The target is FAD synthase from Methanomicrobia.

Target sequence: MVRVLATGTFELLHPGHLLFLEEAKRLGDELFVIIGRDVNVKKQKRTPIIPEEQRLKMVSALRMVDKAMLGSEKDMYDPLYSIKPDIVAIGYDQDFDEDKLERGLRERGFQSKVIRIKKQNSNAFCKVEEIIRLMSELKLKSGSELESEPGEE

Starting nanobody (VHH), numbered sequentially along the chain: QVQLQESGGGLVQAGGSLTLSCAVSGLTSDYYDTGWFRQAPGKEREFVAAINTLNGRTYYTDSVKGRFTISRDNAKNTVFLQMNSLKPEDTAVYYCAADRFVSRGFLMNESEYDYWGQGTQVTVSS

Here is the predicted structure of the unmutated complex.
């Protein structure tokens, strides 16, 4: 049984998230997903609008996700002792150094391979920040003034 | 440090009822899979019931369906097993188990649970 681990914030699910998780699932038999904690996301980006419980609920309902959990607030490697993944999948745009991550895993006794999933969805919104920006622009416009050209992609 | 502590076991006459409790502490999230297993003398430990604390979904082994109910007190992080219409065949040591994950499927294998209680004896007299 090949265990695959994926991690992320997964705030406001979009097709990019689904593609990533589907490709991660294809790498093995069981897909484990770790959801970033609110406090840790706040330190790295900004306060999440969608709290960790709800992000966990949404991800755990996805058909390709076999098991999900909230991550550790203190030690990012702690959940891995329960998972013991064979593969750690990272997204094409996640800020990880594959070699450094693999070394860190090995130093802690894990034999996991790090695989970057390079497949992208060129026809859909793939970043939460972009979606938020566009929604903010819609609130600044009156009603139904959206042009059809933004929907061509 | 994760700790599971069962209580509520004892001796009961056939047809009677008993409620087992499992106090769960030390988990960093209120969302996890948990369940009950039992082991009769000379037999392998077998699955009884499970609950996913995130979505409330429950699962039961066939021999206890309609008689046993698993539930959780969200406020106290305590898992219960209500056992009605007890039979001598239900005599066993009952173990509470938990995992750090919420799972899409059934957690019927004991190997999928990382944390276990000490067990509580249930004896059903004929």
């Amino acid at each position: 049984m090949v265990r695959v681990l994926a991690t992320g914030t997964f705030e406001l699910l979009h097709p990019g998230h689904l593609l990533f998780l589907e490709e991660a699932k294809r790498l093995g038999d069981e897909l484990f997903v770790i959801i970033g904690r609110d406090v840790n996301v706040k330190k790295q980006k900004r306060t999440p609008i969608i709290p960790e419980e709800q992000r966990l609920k949404m991800v755990s309902a996805l058909r390709m996700v076999d098991k999900a959990m909230l991550g550790s607030e203190k030690d990012m490697y702690d959940p891995l002792y329960s998972i013991k993944p064979d593969i750690v999948a990272i997204g094409y745009d996640q800020d990880f150094d594959e070699d450094k991550l693999e070394r860190g895993l090995r130093e802690r006794g894990f034999q996991s391979k790090v695989i970057r999933i390079k497949k992208q969805n060129s026809n859909a919104f793939c970043k939460v920040e972009e979606i938020i920006r566009l929604m903010s622009e819609l609130k600044l416009k009156s009603g139904s003034e959206l042009e059809s050209e933004p929907g061509e992609e | 440090q994760v700790q599971l502590q069962e209580s509520g076991g004892g001796l009961v006459q056939a047809g009677g009822s008993l409620t087992l409790s499992c106090a769960v502490s030390g988990l960093t999230s209120d969302y996890y899979d948990t369940g009950w297993f039992r082991q009769a003398p000379g037999k392998e430990r077998e699955f009884v019931a499970a609950i996913n604390t995130l979505n409330g979904r429950t699962y039961y082994t066939d021999s206890v369906k309609g008689r046993f109910t698993i539930s959780r007190d969200n406020a106290k992080n305590t898992v219960f097993l209500q056992m009605n219409s007890l039979k001598p065949e239900d005599t066993a040591v009952y173990y509470c188990a938990a995992d750090r994950f919420v799972s899409r499927g059934f957690l019927m294998n004991e190997s999928e649970y990382d944390y276990w209680g000490q067990g509580t004896q249930v004896t059903v007299s004929s």

All structures and binding changes described here are computational predictions, not experimental observations.

## Variant 1: L54I/R100V

In the starting nanobody, Leu54 of CDR2 rested against target Lys57, while Arg100 of CDR3 formed a salt bridge with target Asp78 and a hydrogen bond with Ser82. L54I/R100V ranked far worse, with no reliable binding geometry. Valine cannot make either of the arginine's polar interactions, a plausible cause, although the two edits were not separated.

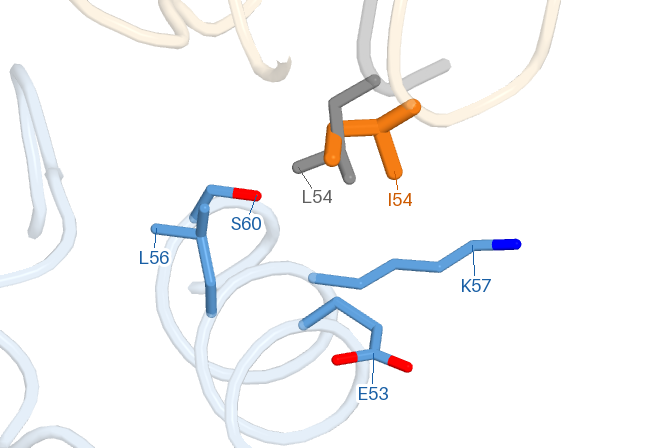
L54I beside target Glu53, Leu56, Lys57 and Ser60, with the old side chain gray, the new one orange and target residues blue. The close-ups each come from a single predicted structure, whose polar contacts are dashed; the discussion ignores those that don't recur across predictions.

## Variant 2: D30E/M108T

Neither Asp30 in CDR1 nor Met108 in CDR3 touched the target consistently. D30E/M108T was predicted to be advantageous and became the parent sequence. Glu30 made a backbone hydrogen bond to target Glu53, despite bringing two negative charges close together, while Thr108 found no steady partner. The new bond may have helped, but neither edit can be credited alone.

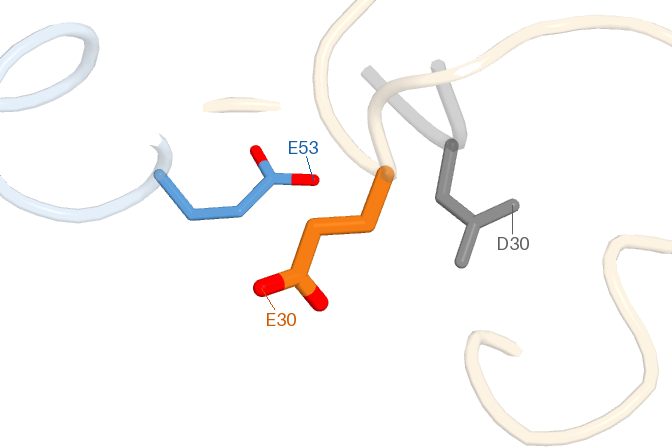
D30E with target Glu53.

## Variant 3: T34A

Thr34 in CDR1 had no lasting contact with the target. Predicted affinity was about the same with T34A, and the parent sequence was kept. Ala34 made no contact either, suggesting that the threonine's hydroxyl and methyl groups contributed little to binding.

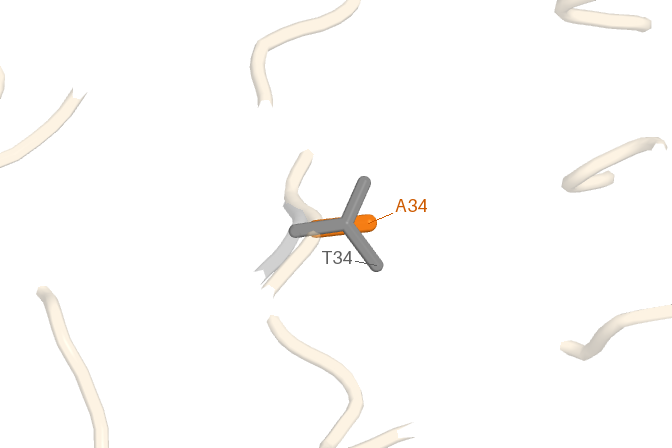
T34A, with no target residue close enough to be drawn.

## Variant 4: T28Y/L54M

Thr28 in CDR1 only grazed target Arg37, Glu53 and Leu70, and Leu54 lay against Lys57. T28Y/L54M was predicted to be tolerated but offered no gain, so it was not carried forward. Tyr28 additionally brushed target Gly71, Ser72 and Asp78, and Met54 packed against Lys57 and Ser60. Flexible, nonpolar methionine probably stood in for leucine, while the tyrosine's contacts may have been too light to matter.

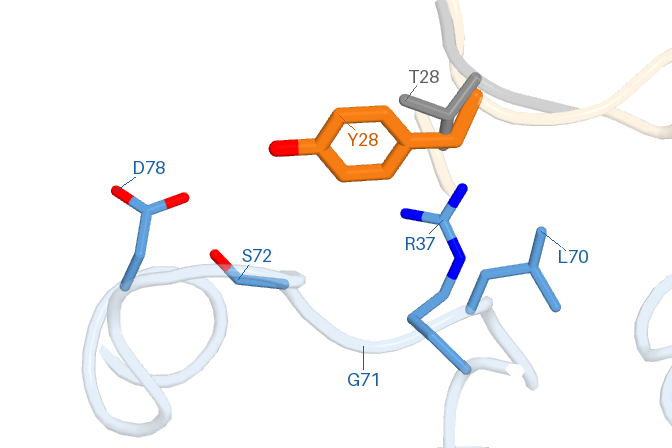
T28Y near target Arg37, Leu70, Gly71, Ser72 and Asp78.

## Variant 5: L107E

Leu107 in CDR3 made only glancing contact with Lys67, on a target strand. L107E was predicted to stabilize the complex and was adopted into the parent sequence. Glu107 formed a salt bridge with Lys67, and binder Glu112 gained bridges to target Arg3 and Lys67. Binder Phe101 also exchanged packing on Ser82 for Ala68. An acidic side chain evidently suited this basic patch better than a hydrophobic one.

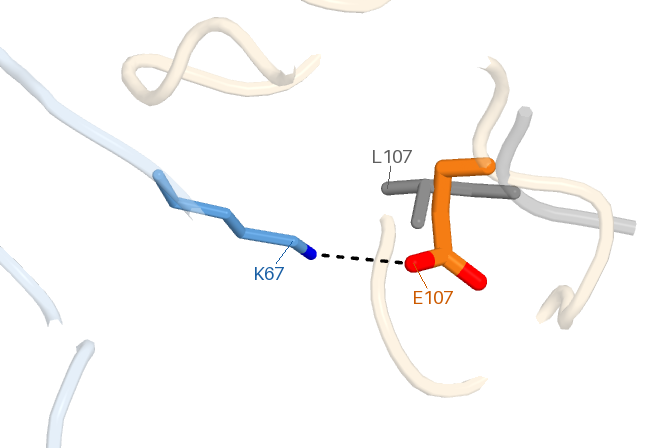
L107E with target Lys67.

## Variant 6: R100L

Arg100 now packed against target Met69 as well as bonding to Asp78 and Ser82. R100L was predicted to be severely damaging and was discarded. The model could not place the nanobody with confidence. Leucine keeps some hydrocarbon bulk but has no charge or side-chain hydrogen-bond donor, so this single edit pointed to the importance of arginine's polar tip.

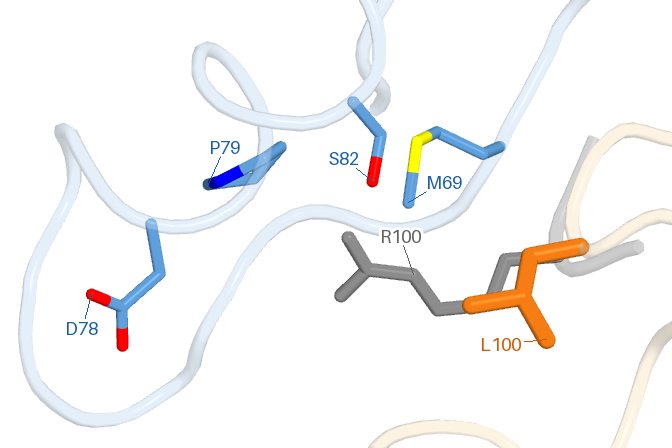
R100L among target Met69, Asp78, Pro79 and Ser82.

## Variant 7: L54F

In the parent sequence, Leu54 lay against Lys57 and Ser60 on a target helix. L54F ranked far worse and yielded no dependable complex. Since methionine had been accepted here alongside T28Y, the likely problem was shape: a rigid aromatic ring may not fit where a more pliable aliphatic chain does.

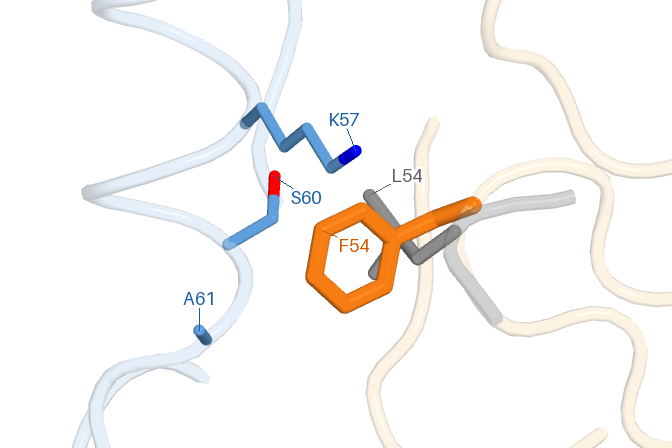
L54F beside target Lys57, Ser60 and Ala61.

## Variant 8: T28D

Thr28 by now packed against target Leu70. T28D left predicted affinity essentially unchanged and was not retained. Asp28 instead lay against target Arg37 and formed a salt bridge with it. A new ion pair need not bring a net gain, and here it may merely have offset the lost packing and the cost of stripping water from the charges.

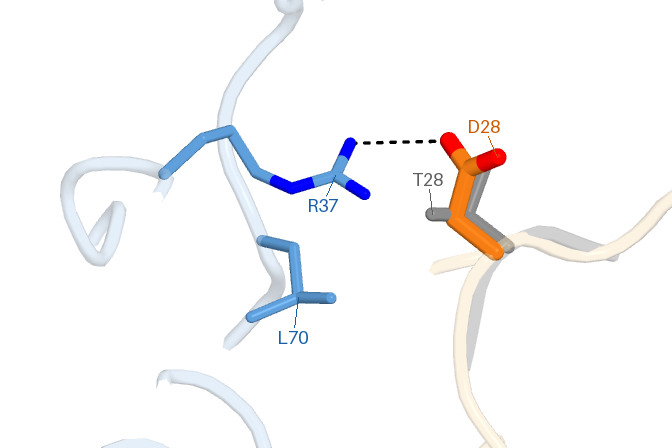
T28D with target Arg37 and Leu70.

## Variant 9: S29R

Ser29 in CDR1 hydrogen-bonded to target Glu53 and packed against Leu70. S29R was predicted to destabilize the complex greatly. Arg29 did form a salt bridge with Glu53, but binder Glu30 lost its backbone bond to that residue and binder Tyr31 lost contact with Lys57. The long side chain probably displaced CDR1, a cost that new CDR3 packing on target Ser60 and Ser82 did not repay.

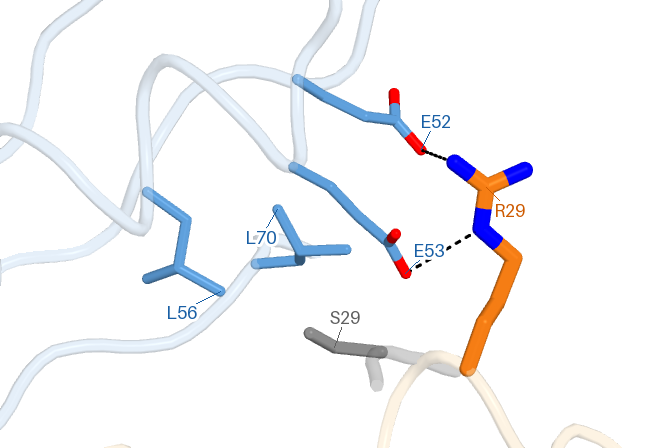
S29R near target Glu52, Glu53, Leu56 and Leu70.

## Variant 10: E107D

Glu107 held a salt bridge to target Lys67. With E107D, predicted affinity was lower, so glutamate stayed. Asp107 kept the bridge, but binder Phe101 traded target Ala68 for Ser82, reversing the shift seen with L107E. Charge alone was apparently insufficient, and glutamate's extra methylene may let the pair form with CDR3 better seated.

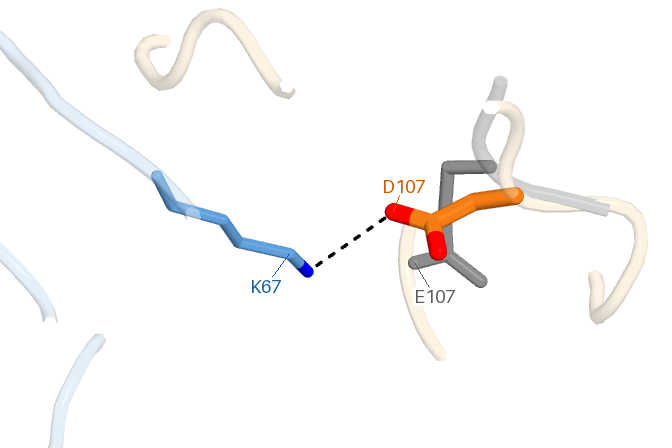
E107D with target Lys67.

## Variant 11: T28L/Y31F

Thr28 touched target Leu70, and Tyr31 in CDR1 rested on the helix residues Leu56 and Lys57. T28L/Y31F ranked far worse than the parent sequence, and its binding mode was uncertain. Position 28 had accepted both tyrosine and aspartate, which casts suspicion on the loss of Tyr31's hydroxyl. However, neither edit was tried alone, and the contacts revealed no hydrogen bond for that group.

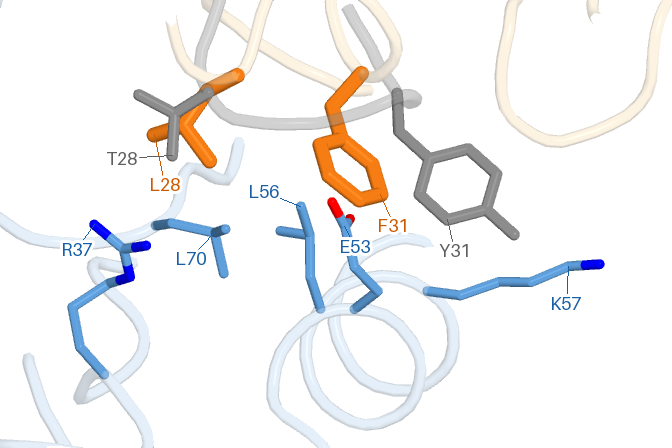
T28L/Y31F laid onto the parent's pose, near target Arg37, Glu53, Leu56, Lys57 and Leu70.

## Variant 12: R104V

Arg104 in CDR3 hydrogen-bonded to the backbone of target Leu62, Arg63 and Val65, and packed against Arg63. Predicted affinity was far lower with R104V. Val104 touched only Ala61, while binder Leu54 lost its contact with Ser60 and Phe101 its contact with Ala68. Arginine can donate hydrogen bonds to several carbonyls of a loop at once, an anchoring role that valine presumably could not fill.

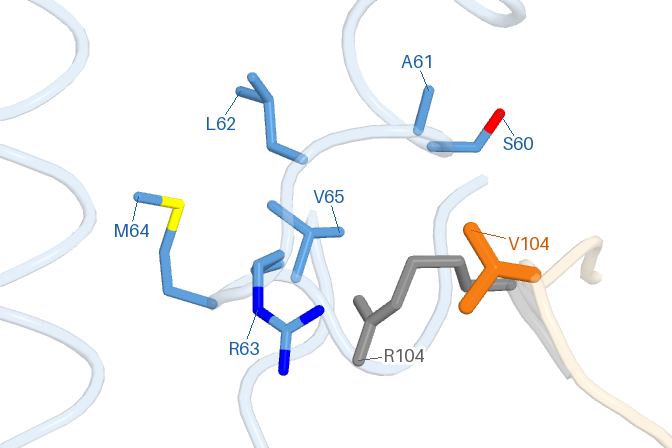
R104V beside the target stretch from Ser60 to Val65.

## Variant 13: L54A/R104Y

Leu54 packed against target Lys57 and Ser60, and Arg104 gripped the backbone of the following loop. L54A/R104Y was predicted to be highly damaging, with no trustworthy placement on the target. Alanine offers little packing surface, and tyrosine's single hydroxyl is a poor substitute for a guanidinium group. Either loss, or both, could have been responsible.

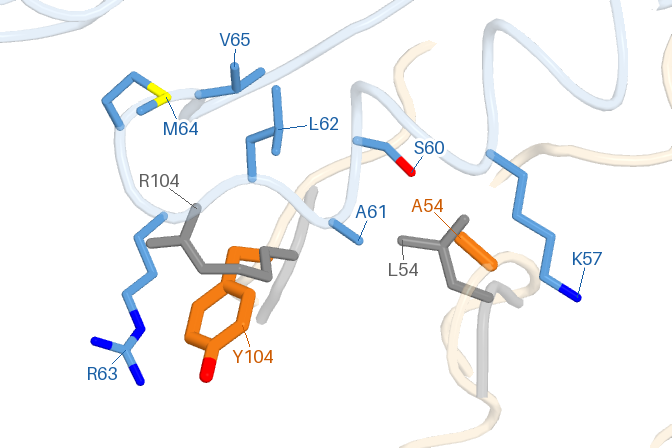
L54A/R104Y near target Lys57 and the stretch from Ser60 to Val65.

## Variant 14: F101R

Phe101 in CDR3 nestled among target Phe32, Lys67, Ala68, Met69 and Ile83, between strands and a helix. F101R ranked far worse, and the model settled on no convincing complex. The edit probably sacrificed aromatic packing while forcing a positive charge into a largely hydrophobic site bordered by a lysine.

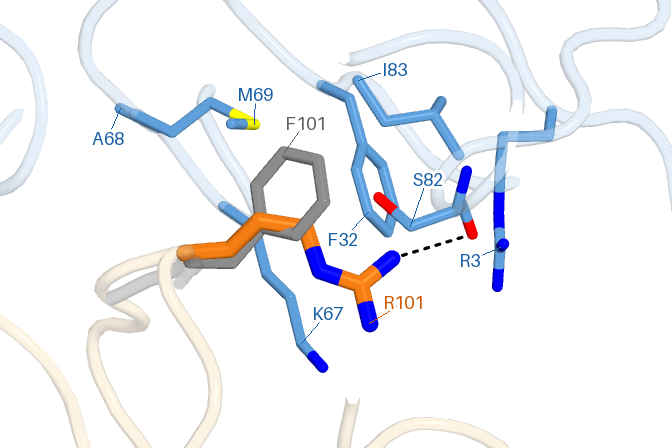
F101R among target Arg3, Phe32, Lys67, Ala68, Met69, Ser82 and Ile83.

## Variant 15: S29Y

Ser29 again started from its hydrogen bond to target Glu53 and its contact with Leu70. S29Y was predicted to destabilize the complex strongly. Tyr29 merely skimmed target Arg37, Glu52 and Leu70. As with S29R, the binder's Glu30 lost its backbone bond to Glu53 and its Tyr31 left Lys57. Two chemically different large residues causing the same losses suggested that this position needs to stay small.

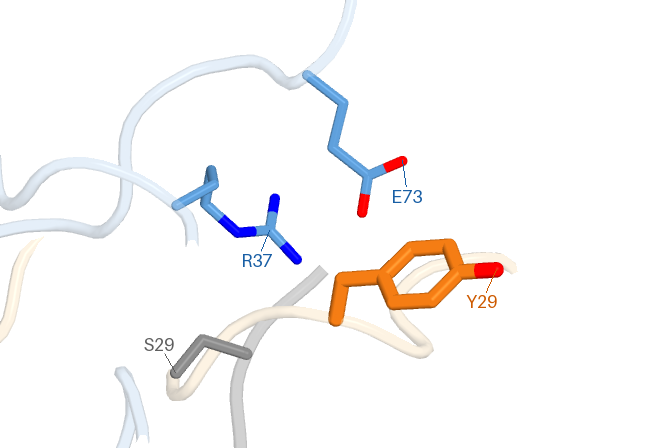
S29Y near target Arg37 and Glu73, with the parent laid onto the variant's pose.

## Variant 16: N109R

Asn109 in CDR3 had no consistent partner on the target. N109R ranked better and became the parent sequence. Arg109 formed a salt bridge with the target's Glu30, although it also approached the positively charged Arg3 and Lys67. The attraction seemingly outweighed the repulsion, perhaps because binder Glu107 and Glu112 helped balance those charges.

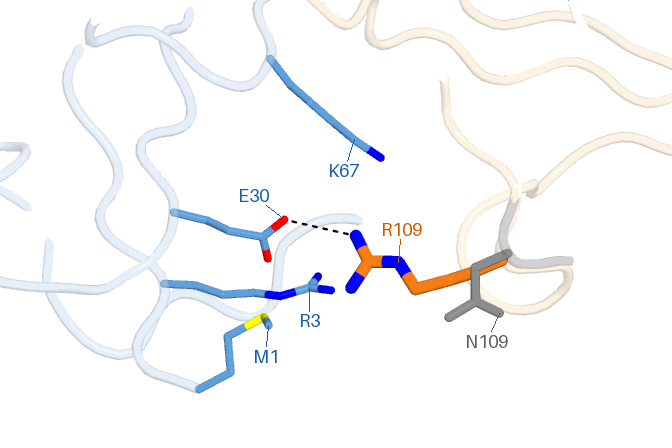
N109R near target Met1, Arg3, Glu30 and Lys67.

## Variant 17: R100F/V102L

Arg100 contacted target Met69, Asp78 and Ser82, while Val102 in CDR3 shared a backbone-to-backbone hydrogen bond with Ala68. R100F/V102L had far lower predicted affinity and was set aside. Leu102 preserved that bond and added packing on Ser60. Phe100 kept only the Met69 contact, and CDR1 lost contacts with target Glu53 and Leu70. Losing arginine's polar bonds would explain this in line with R100L, though the effect of V102L alone remained unknown.

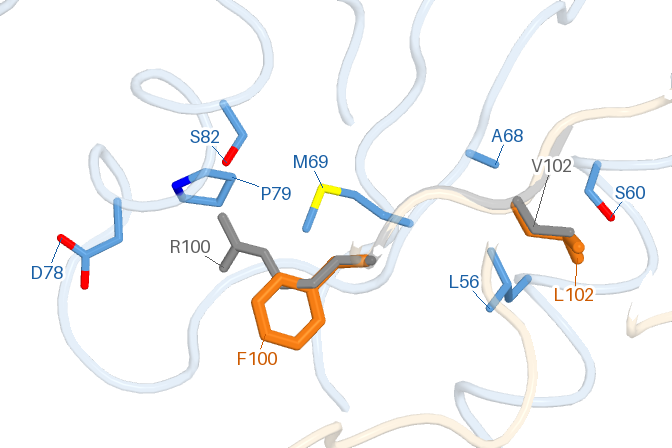
R100F/V102L among target Leu56, Ser60, Ala68, Met69, Asp78, Pro79 and Ser82.

## The resulting design

The best design was variant 16, carrying D30E/L107E/M108T/N109R. It ranked far better than the starting nanobody, and its interface was predicted with confidence.

Final sequence: QVQLQESGGGLVQAGGSLTLSCAVSGLTSEYYDTGWFRQAPGKEREFVAAINTLNGRTYYTDSVKGRFTISRDNAKNTVFLQMNSLKPEDTAVYYCAADRFVSRGFETRESEYDYWGQGTQVTVSS

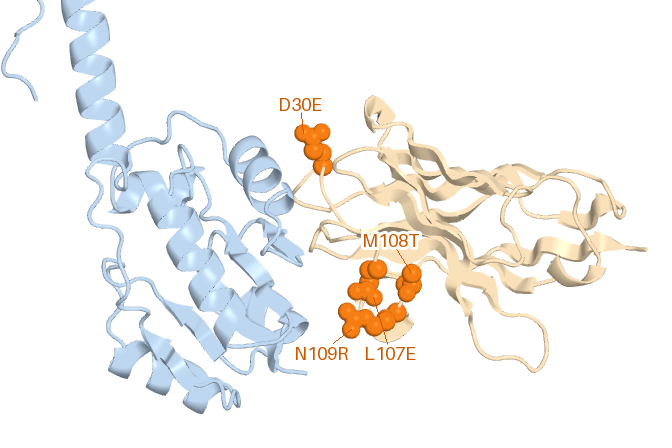
The final complex, with the target pale blue, the binder pale orange and side chains that differ from the start as orange spheres.

## What the target wants from a binder

The predictions favored a conserved CDR3 core. Binder position 101 called for an aromatic ring against target Phe32, Met69 and Ile83. It was flanked by Arg100, bonding to target Asp78 and Ser82, and by the Val102 backbone, pairing with Ala68. Arg104 held the backbone of the target loop around Arg63.

Along the target helix from Glu53 to Ser60, the predictions favored a small hydrogen-bonding serine at binder position 29, the original tyrosine at 31, and leucine or possibly methionine at 54. Positions 28 and 34 accepted some changes without benefit.

Predicted gains came from positions that initially made little contact. Glutamate at 107, in preference to aspartate, paired with target Lys67, and arginine at 109 paired with target Glu30. Binder Glu30 and Thr108 were favored as a pair.

The predictions argued against uncharged replacements for Arg100 or Arg104, a positive charge at 101, bulk at 29 and an aromatic ring at 54. Added salt bridges were favored only where they left the existing interface largely intact.